Target, a WcaF family extracellular polysaccharide biosynthesis acetyltransferase from Bacteroidales: LLRIFGAKIGKNVIIKNNVGIKFPWKITIGDNVWLGEYVWIDNIDKVEIENDVCISQGALLLTGNHDYTKPTFNYRNAPIYIEEGAWIGAKTVVCPGVKVHSHAILTVGSIATKDLETYSIYQGNPAVKIRNRIIN
Starting binder, a nanobody (VHH), numbered sequentially along the chain: QVKLEESGGGLVQAGGSLRLSCAASGRTFSVNDMGWFRQTPGKERELVAAINFDPPETHYADSVKGRFTISRDNAKSTVYLQMNSLKPEDTAVYYCAALNSRNLKTYWGPGTQVTVSS

Here is the predicted structure of the unmutated complex.
Amino acid sequence: LLRIFGAKIGKNVIIKNNVGIKFPWKITIGDNVWLGEYVWIDNIDKVEIENDVCISQGALLLTGNHDYTKPTFNYRNAPIYIEEGAWIGAKTVVCPGVKVHSHAILTVGSIATKDLETYSIYQGNPAVKIRNRIIN
Amino acid sequence: QVKLEESGGGLVQAGGSLRLSCAASGRTFSVNDMGWFRQTPGKERELVAAINFDPPETHYADSVKGRFTISRDNAKSTVYLQMNSLKPEDTAVYYCAALNSRNLKTYWGPGTQVTVSS
């Protein structure tokens, strides 16, 4: 369905009910990706989601302004990149221009205003690194 | 909840032009993307052109770039496909589609036949 409107979507992608995508032709989604219920991807600029990413219910990926859930703001458009293995927690916000590097975690309810480092866990508004991600 | 109705199809000679119209009615405020698709017997529907309403932006299949133009009436929920330099391979049933970008529900029109004779 989304591929019909120009989205580039890999294999084993699960898109739950009420997921929204503003511009299907500006999104790229890799393999084994989970998009939870009510995720909103406001991709006025492009959004690239790599393999093995989980984006949990109610998360907002915002490439432009008008986001009243941010602490303050102004805006212009900038792309969002979610690298392999990252986990975007429920009801989080990823702000324009943010790169969520490989295997980073944005914990539930957090607001990412800057890039998240690889294998790192970020929490808060604005989200800050609180520890390393350990995968066994 | 959204009803789509295409018009403007018909028979045209190769090299000619047609303009398709798609009128949307019902809960049209929920629709942010519309597009044109086409289908020949025995094949899957393929995207021809798509338009996002706000902000305005268009997207075209490679096979129609430079020949077809999708546009929108600012005051109405109506989308047009201007088809120039038509070729026999453009012969198909053309379908209008609308997408609610908030939940990805898709609405389809009944289709209109375009036949390009050589």

Structure prediction supplies every pose and every verdict on binding here; nothing was measured at the bench.

## Trial 1: R102V

Q: The starting design is the first reference. Its R102, in CDR3, lies against the target's W40. The substitution R102V puts a short, uncharged side chain there. Does the binder hold on as well?

A: No, it is predicted to bind more weakly, and the reference stays. The model no longer places the binder reliably, so V102 has no contacts worth reading. Valine probably lacks the reach and charge that arginine brings to W40.

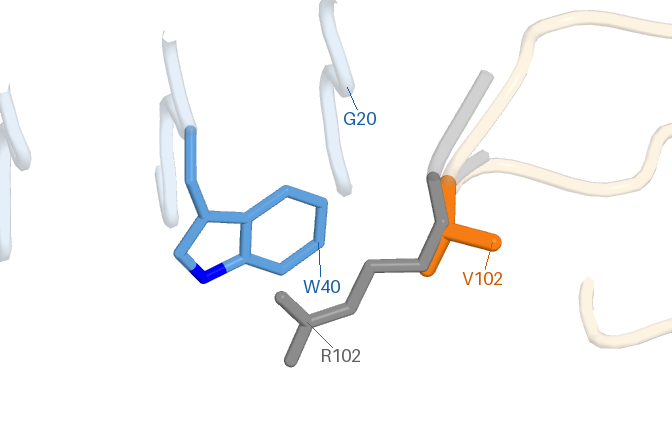
Close-up of R102V, with the old side chain in gray, the new one in orange and the target's G20 and W40 in blue. Dashes in these pictures mark polar contacts in a single prediction; a bond that most other predictions lack is treated as absent in the text.

## Trial 2: D33L

Q: In CDR1, the binder's D33 makes only faint contact with the target's K22, F23, P24 and W25. What happens when D33L swaps this acid for a greasy side chain of similar size?

A: The new design is predicted to bind far more tightly, and it becomes the reference. L33 now rests firmly against F5, P24 and W25 of the target. The likely reason is polarity: leucine suits these largely nonpolar neighbors better than a charged aspartate.

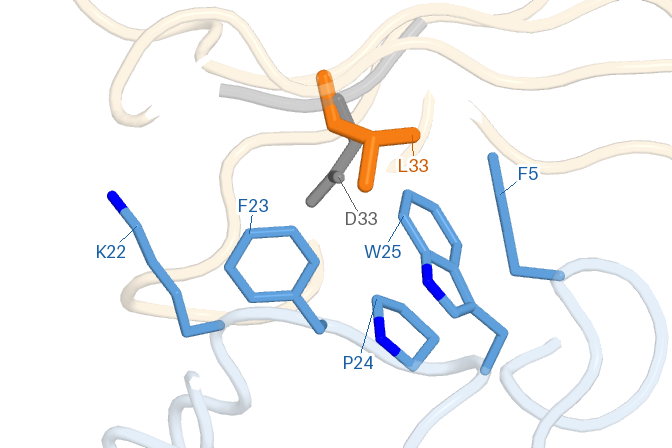
Close-up of D33L beside the target's F5, K22, F23, P24 and W25.

## Trial 3: L99Y

Q: The binder's L99, in CDR3, touches the target's F5 and P24. L99Y offers a larger, aromatic side chain with a hydroxyl group. Is more surface an advantage?

A: The substitution is predicted to bind more weakly, so the reference is kept. Y99 does reach L2, F5 and P24, and its side chain hydrogen-bonds to the backbone of I21. Yet L33 loses F5 and P24, even as S101 gains W40 and L104 gains G20. Perhaps the bulkier ring costs L33 its place.

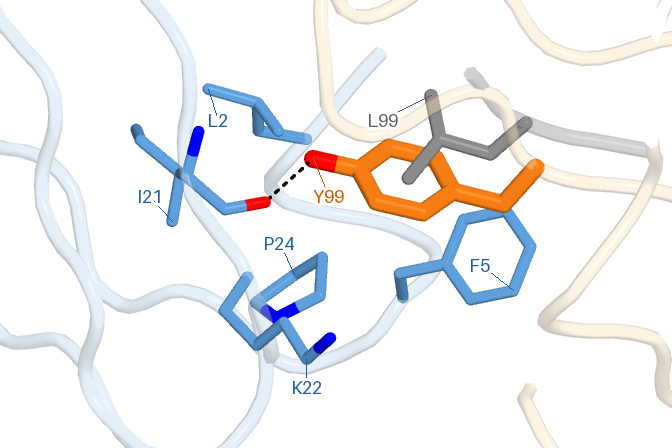
Close-up of L99Y with the target's L2, F5, I21, K22 and P24.

## Trial 4: L104W

Q: Further along CDR3, the binder's L104 nestles against the target's L2, V19 and I21. Can L104W, nonpolar but much larger, do the same job?

A: Far more weakly is how this variant is predicted to bind, and the reference does not change. W104 touches L1, L2, F5, I21 and P24 but gives up V19. Elsewhere, L33 loses P24 and T106 loses F5. Tryptophan is probably too big for leucine's site, so its added contacts come at its neighbors' expense.

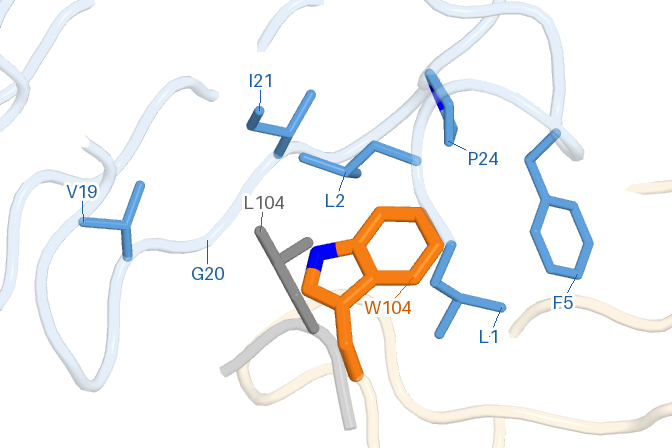
Close-up of L104W among the target's L1, L2, F5, V19, G20, I21 and P24.

## Trial 5: R102G

Q: R102 still lies against W40 in the reference. What is left if R102G removes the side chain altogether?

A: The design is predicted to bind more weakly, and the reference stands. G102 only grazes N18, V19, G20 and W40. With no side chain, glycine presumably cannot replace arginine's contact with W40.

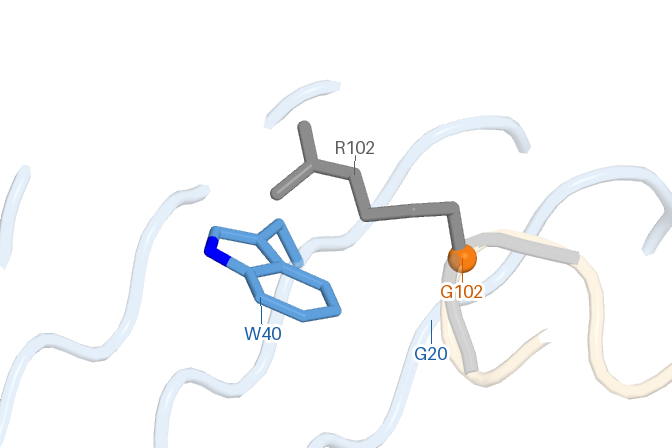
Close-up of R102G near the target's G20 and W40.

## Trial 6: L33G, N52G, S101R

Q: Three substitutions arrive together. L33 covers F5, P24 and W25; N52, in CDR2, touches F23; S101, in CDR3, shares a backbone-to-backbone hydrogen bond with I21 and contacts K22. How does the binder fare with L33G, N52G and S101R?

A: It is predicted to bind far more weakly, leaving the reference in place. The pose is too uncertain to assign contacts to any of the three. Loss of the leucine side chain and a new positive charge near K22 could both hurt, but the trial cannot separate them.

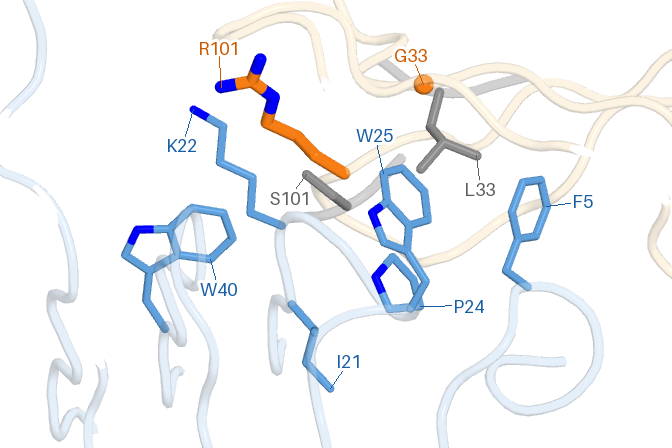
Close-up of S101R and L33G with the target's F5, I21, K22, P24, W25 and W40.

## Trial 7: R102W

Q: If R102 matters for touching W40, might R102W, a broad aromatic side chain, serve equally well?

A: This design, too, is predicted to bind more weakly than the reference, which is retained. W102 keeps the contact with W40, and its backbone even gains a hydrogen bond with the backbone of G20. The contacts therefore do not explain the loss; the missing positive charge is one possible cause.

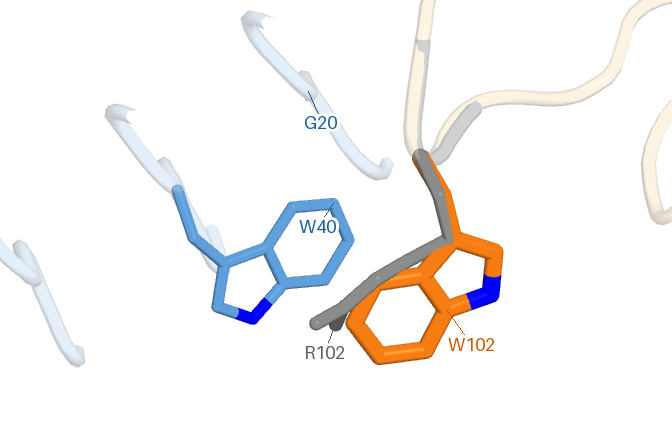
Close-up of R102W facing the target's G20 and W40.

## Trial 8: L104T

Q: L104 sits against L2, V19 and I21. L104T is smaller and more polar. Does that suit the site?

A: The prediction is far weaker binding, and the reference is unchanged. T104 leaves all three residues and touches N18 instead. The side chain of R102 gains a hydrogen bond to the backbone of N18, and that of N103 gains bonds to the backbones of I21 and K22. But L33 loses F5 and P24, and P55 loses F23. Threonine is likely too small and polar to replace leucine's nonpolar contacts.

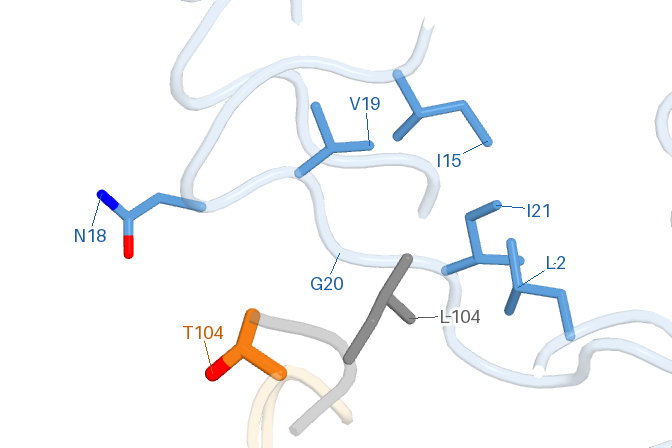
Close-up of L104T with the target's L2, I15, N18, V19, G20 and I21.

## Trial 9: D54W, S101W, L104M

Q: D54, in CDR2, uses its backbone to hydrogen-bond K22. S101 bonds to I21 through its backbone and touches K22, while L104 meets L2, V19 and I21. What do D54W, S101W and L104M do together?

A: Together they are predicted to bind far more weakly, so the reference carries on. No dependable placement emerges, and the new contacts are unknown. Two bulky tryptophans may be hard to fit, though the blame cannot be divided among the three.

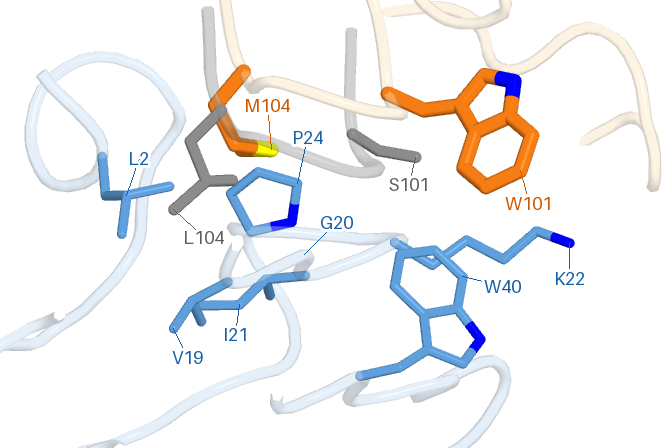
Close-up of L104M and S101W near the target's L2, V19, G20, I21, K22, P24 and W40.

## Trial 10: L33S, A50P, R102E

Q: L33 touches F5, P24 and W25; A50, in CDR2, touches W25; R102 touches W40. Which contacts survive L33S, A50P and R102E?

A: P50 still meets W25 and E102 still meets W40, but S33 has no lasting contact with the target. The trio is predicted to bind more weakly, and the reference holds. Serine's small, polar side chain may be a poor stand-in for leucine, but the other two changes could contribute.

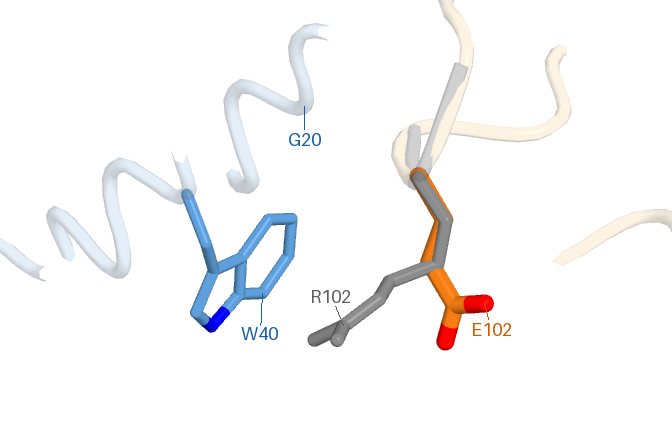
Close-up of R102E with the target's G20 and W40.

## Trial 11: N32V, N52L, L104F

Q: N32, in CDR1, just brushes K22. N52 touches F23, and L104 lies against L2, V19 and I21. Does the interface accept N32V, N52L and L104F, all nonpolar?

A: The combination is predicted to bind far more weakly; the reference remains. The binder's position cannot be modelled with confidence, so neither the contacts nor the separate effects can be read. Phenylalanine's extra bulk at 104 is one plausible problem.

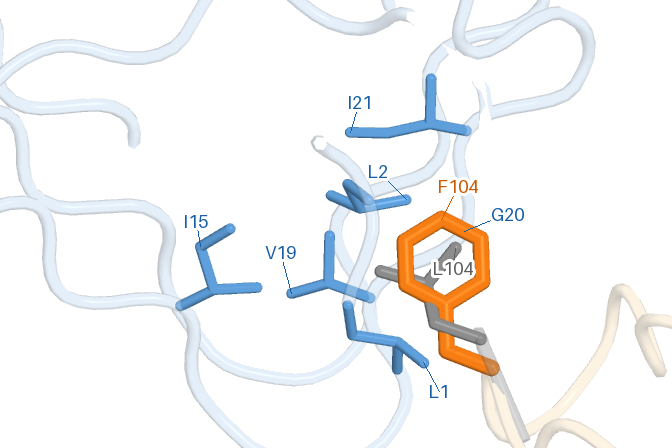
Close-up of L104F among the target's L1, L2, I15, V19, G20 and I21.

## Trial 12: L33R

Q: L33 rests on F5, P24 and W25. Would L33R, long and positively charged, work there?

A: It is predicted to bind far more weakly, and the reference is not replaced. R33 has no trustworthy placement. A positive charge probably fits badly beside nonpolar side chains and close to the target's own positive K22.

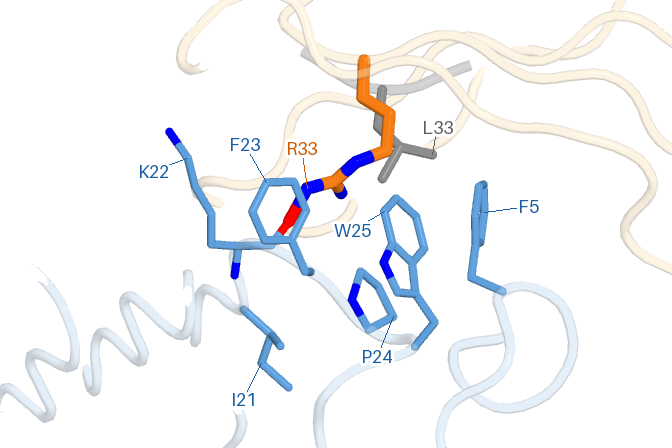
Close-up of L33R with the target's F5, I21, K22, F23, P24 and W25.

## Trial 13: N52I, E57Y, R102F

Q: N52 touches F23. E57, also in CDR2, touches F23 and forms a salt bridge with K26. R102 meets W40. What follows from N52I, E57Y and R102F?

A: Binding is predicted to be far weaker, and the reference is kept. The model settles on no reliable pose. Two charged side chains are gone, including K26's partner, which may matter; the individual shares stay unknown.

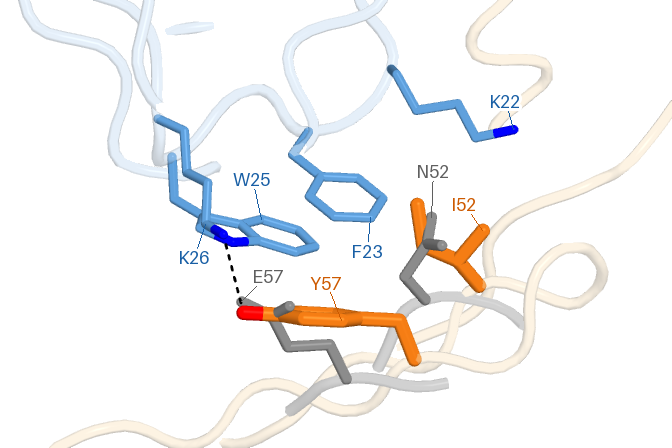
Close-up of E57Y and N52I beside the target's K22, F23, W25 and K26.

## Trial 14: N32M, A50L, N103T

Q: N32 brushes K22, A50 touches W25, and N103, in CDR3, grazes N18, V19 and G20. How does the binder respond to N32M, A50L and N103T?

A: It is predicted to bind more tightly, and all three substitutions enter the new reference. L50 reaches F5 as well as W25, M32 makes no stable contact, and T103 still only skims N18 and V19. N52's side chain gains a hydrogen bond to the backbone of K22, and F53 gains contact with K22, while S101 loses its own. Leucine's larger nonpolar surface at 50 may help, but the gain belongs to the set.

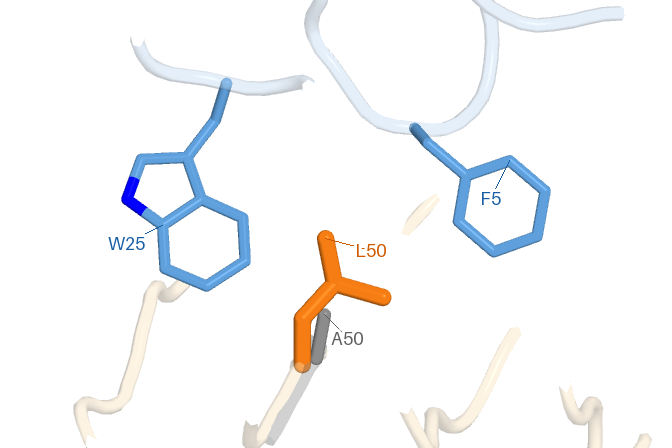
Close-up of A50L with the target's F5 and W25.

## Trial 15: E57M

Q: E57 touches F23 and pairs its charge with K26. Can E57M make up for that with nonpolar contact?

A: Not according to the model: the variant is predicted to bind more weakly, and the reference stays. M57 touches F23, W25 and K26, P55 gains Y75, L99 gains P24 and S101 regains K22. However, the salt bridge is gone, as are N52's hydrogen bond to K22 and F53's contact with it. Losing the charge pair is the likely cost.

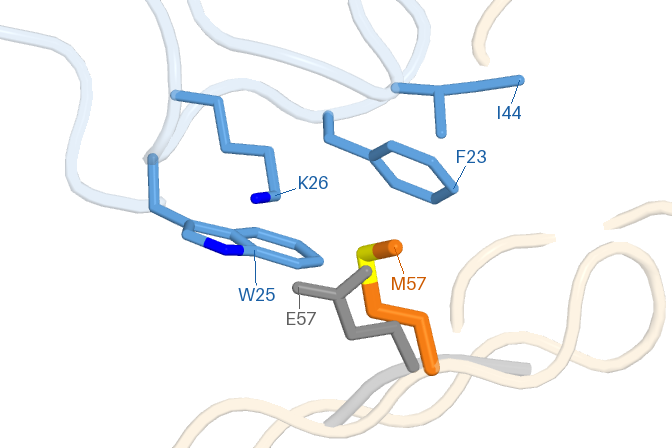
Close-up of E57M near the target's F23, W25, K26 and I44.

## The overall best

The best design is the one from trial 14, carrying D33L, N32M, A50L and N103T. It is predicted to bind far more tightly than the starting design.

Final binder: QVKLEESGGGLVQAGGSLRLSCAASGRTFSVMLMGWFRQTPGKERELVALINFDPPETHYADSVKGRFTISRDNAKSTVYLQMNSLKPEDTAVYYCAALNSRTLKTYWGPGTQVTVSS

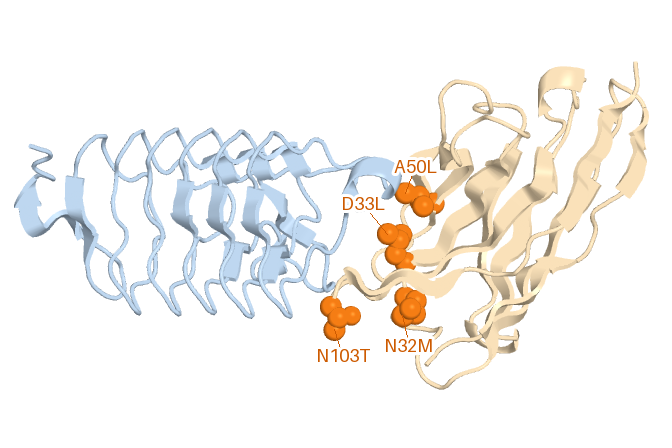
The whole final complex, with the target in pale blue, the binder in pale orange and the side chains that differ from the start as orange spheres.

## What this target wants from a binder

Q: Which positions carry the interface, and what does each need?

A: The predictions favor a nonpolar side chain at binder position 33, against P24 and W25. Leucine far outperforms aspartate there, and arginine fails badly; glycine and serine also appear in losing sets. At 104, they favor leucine against L2, V19 and I21. Tryptophan and threonine each fail alone, while methionine and phenylalanine fail only in company, so their own effects are less certain. At 99, leucine is preferred to tyrosine.

Charge matters too. The predictions favor E57, which pairs with K26, and R102, which lies against W40. Valine, glycine and tryptophan are each worse at 102, so touching W40 is not enough by itself.

Leucine at 50 looks promising beside F5 and W25, but it was tested only alongside N32M and N103T. Keeping N52, D54 and S101 is the cautious choice: their replacements all sit in losing combinations, which leaves each one's role unproven. Above all, the predictions advise against polar or charged side chains at 33, oversized or polar ones at 104, and the loss of charge at 57 or 102.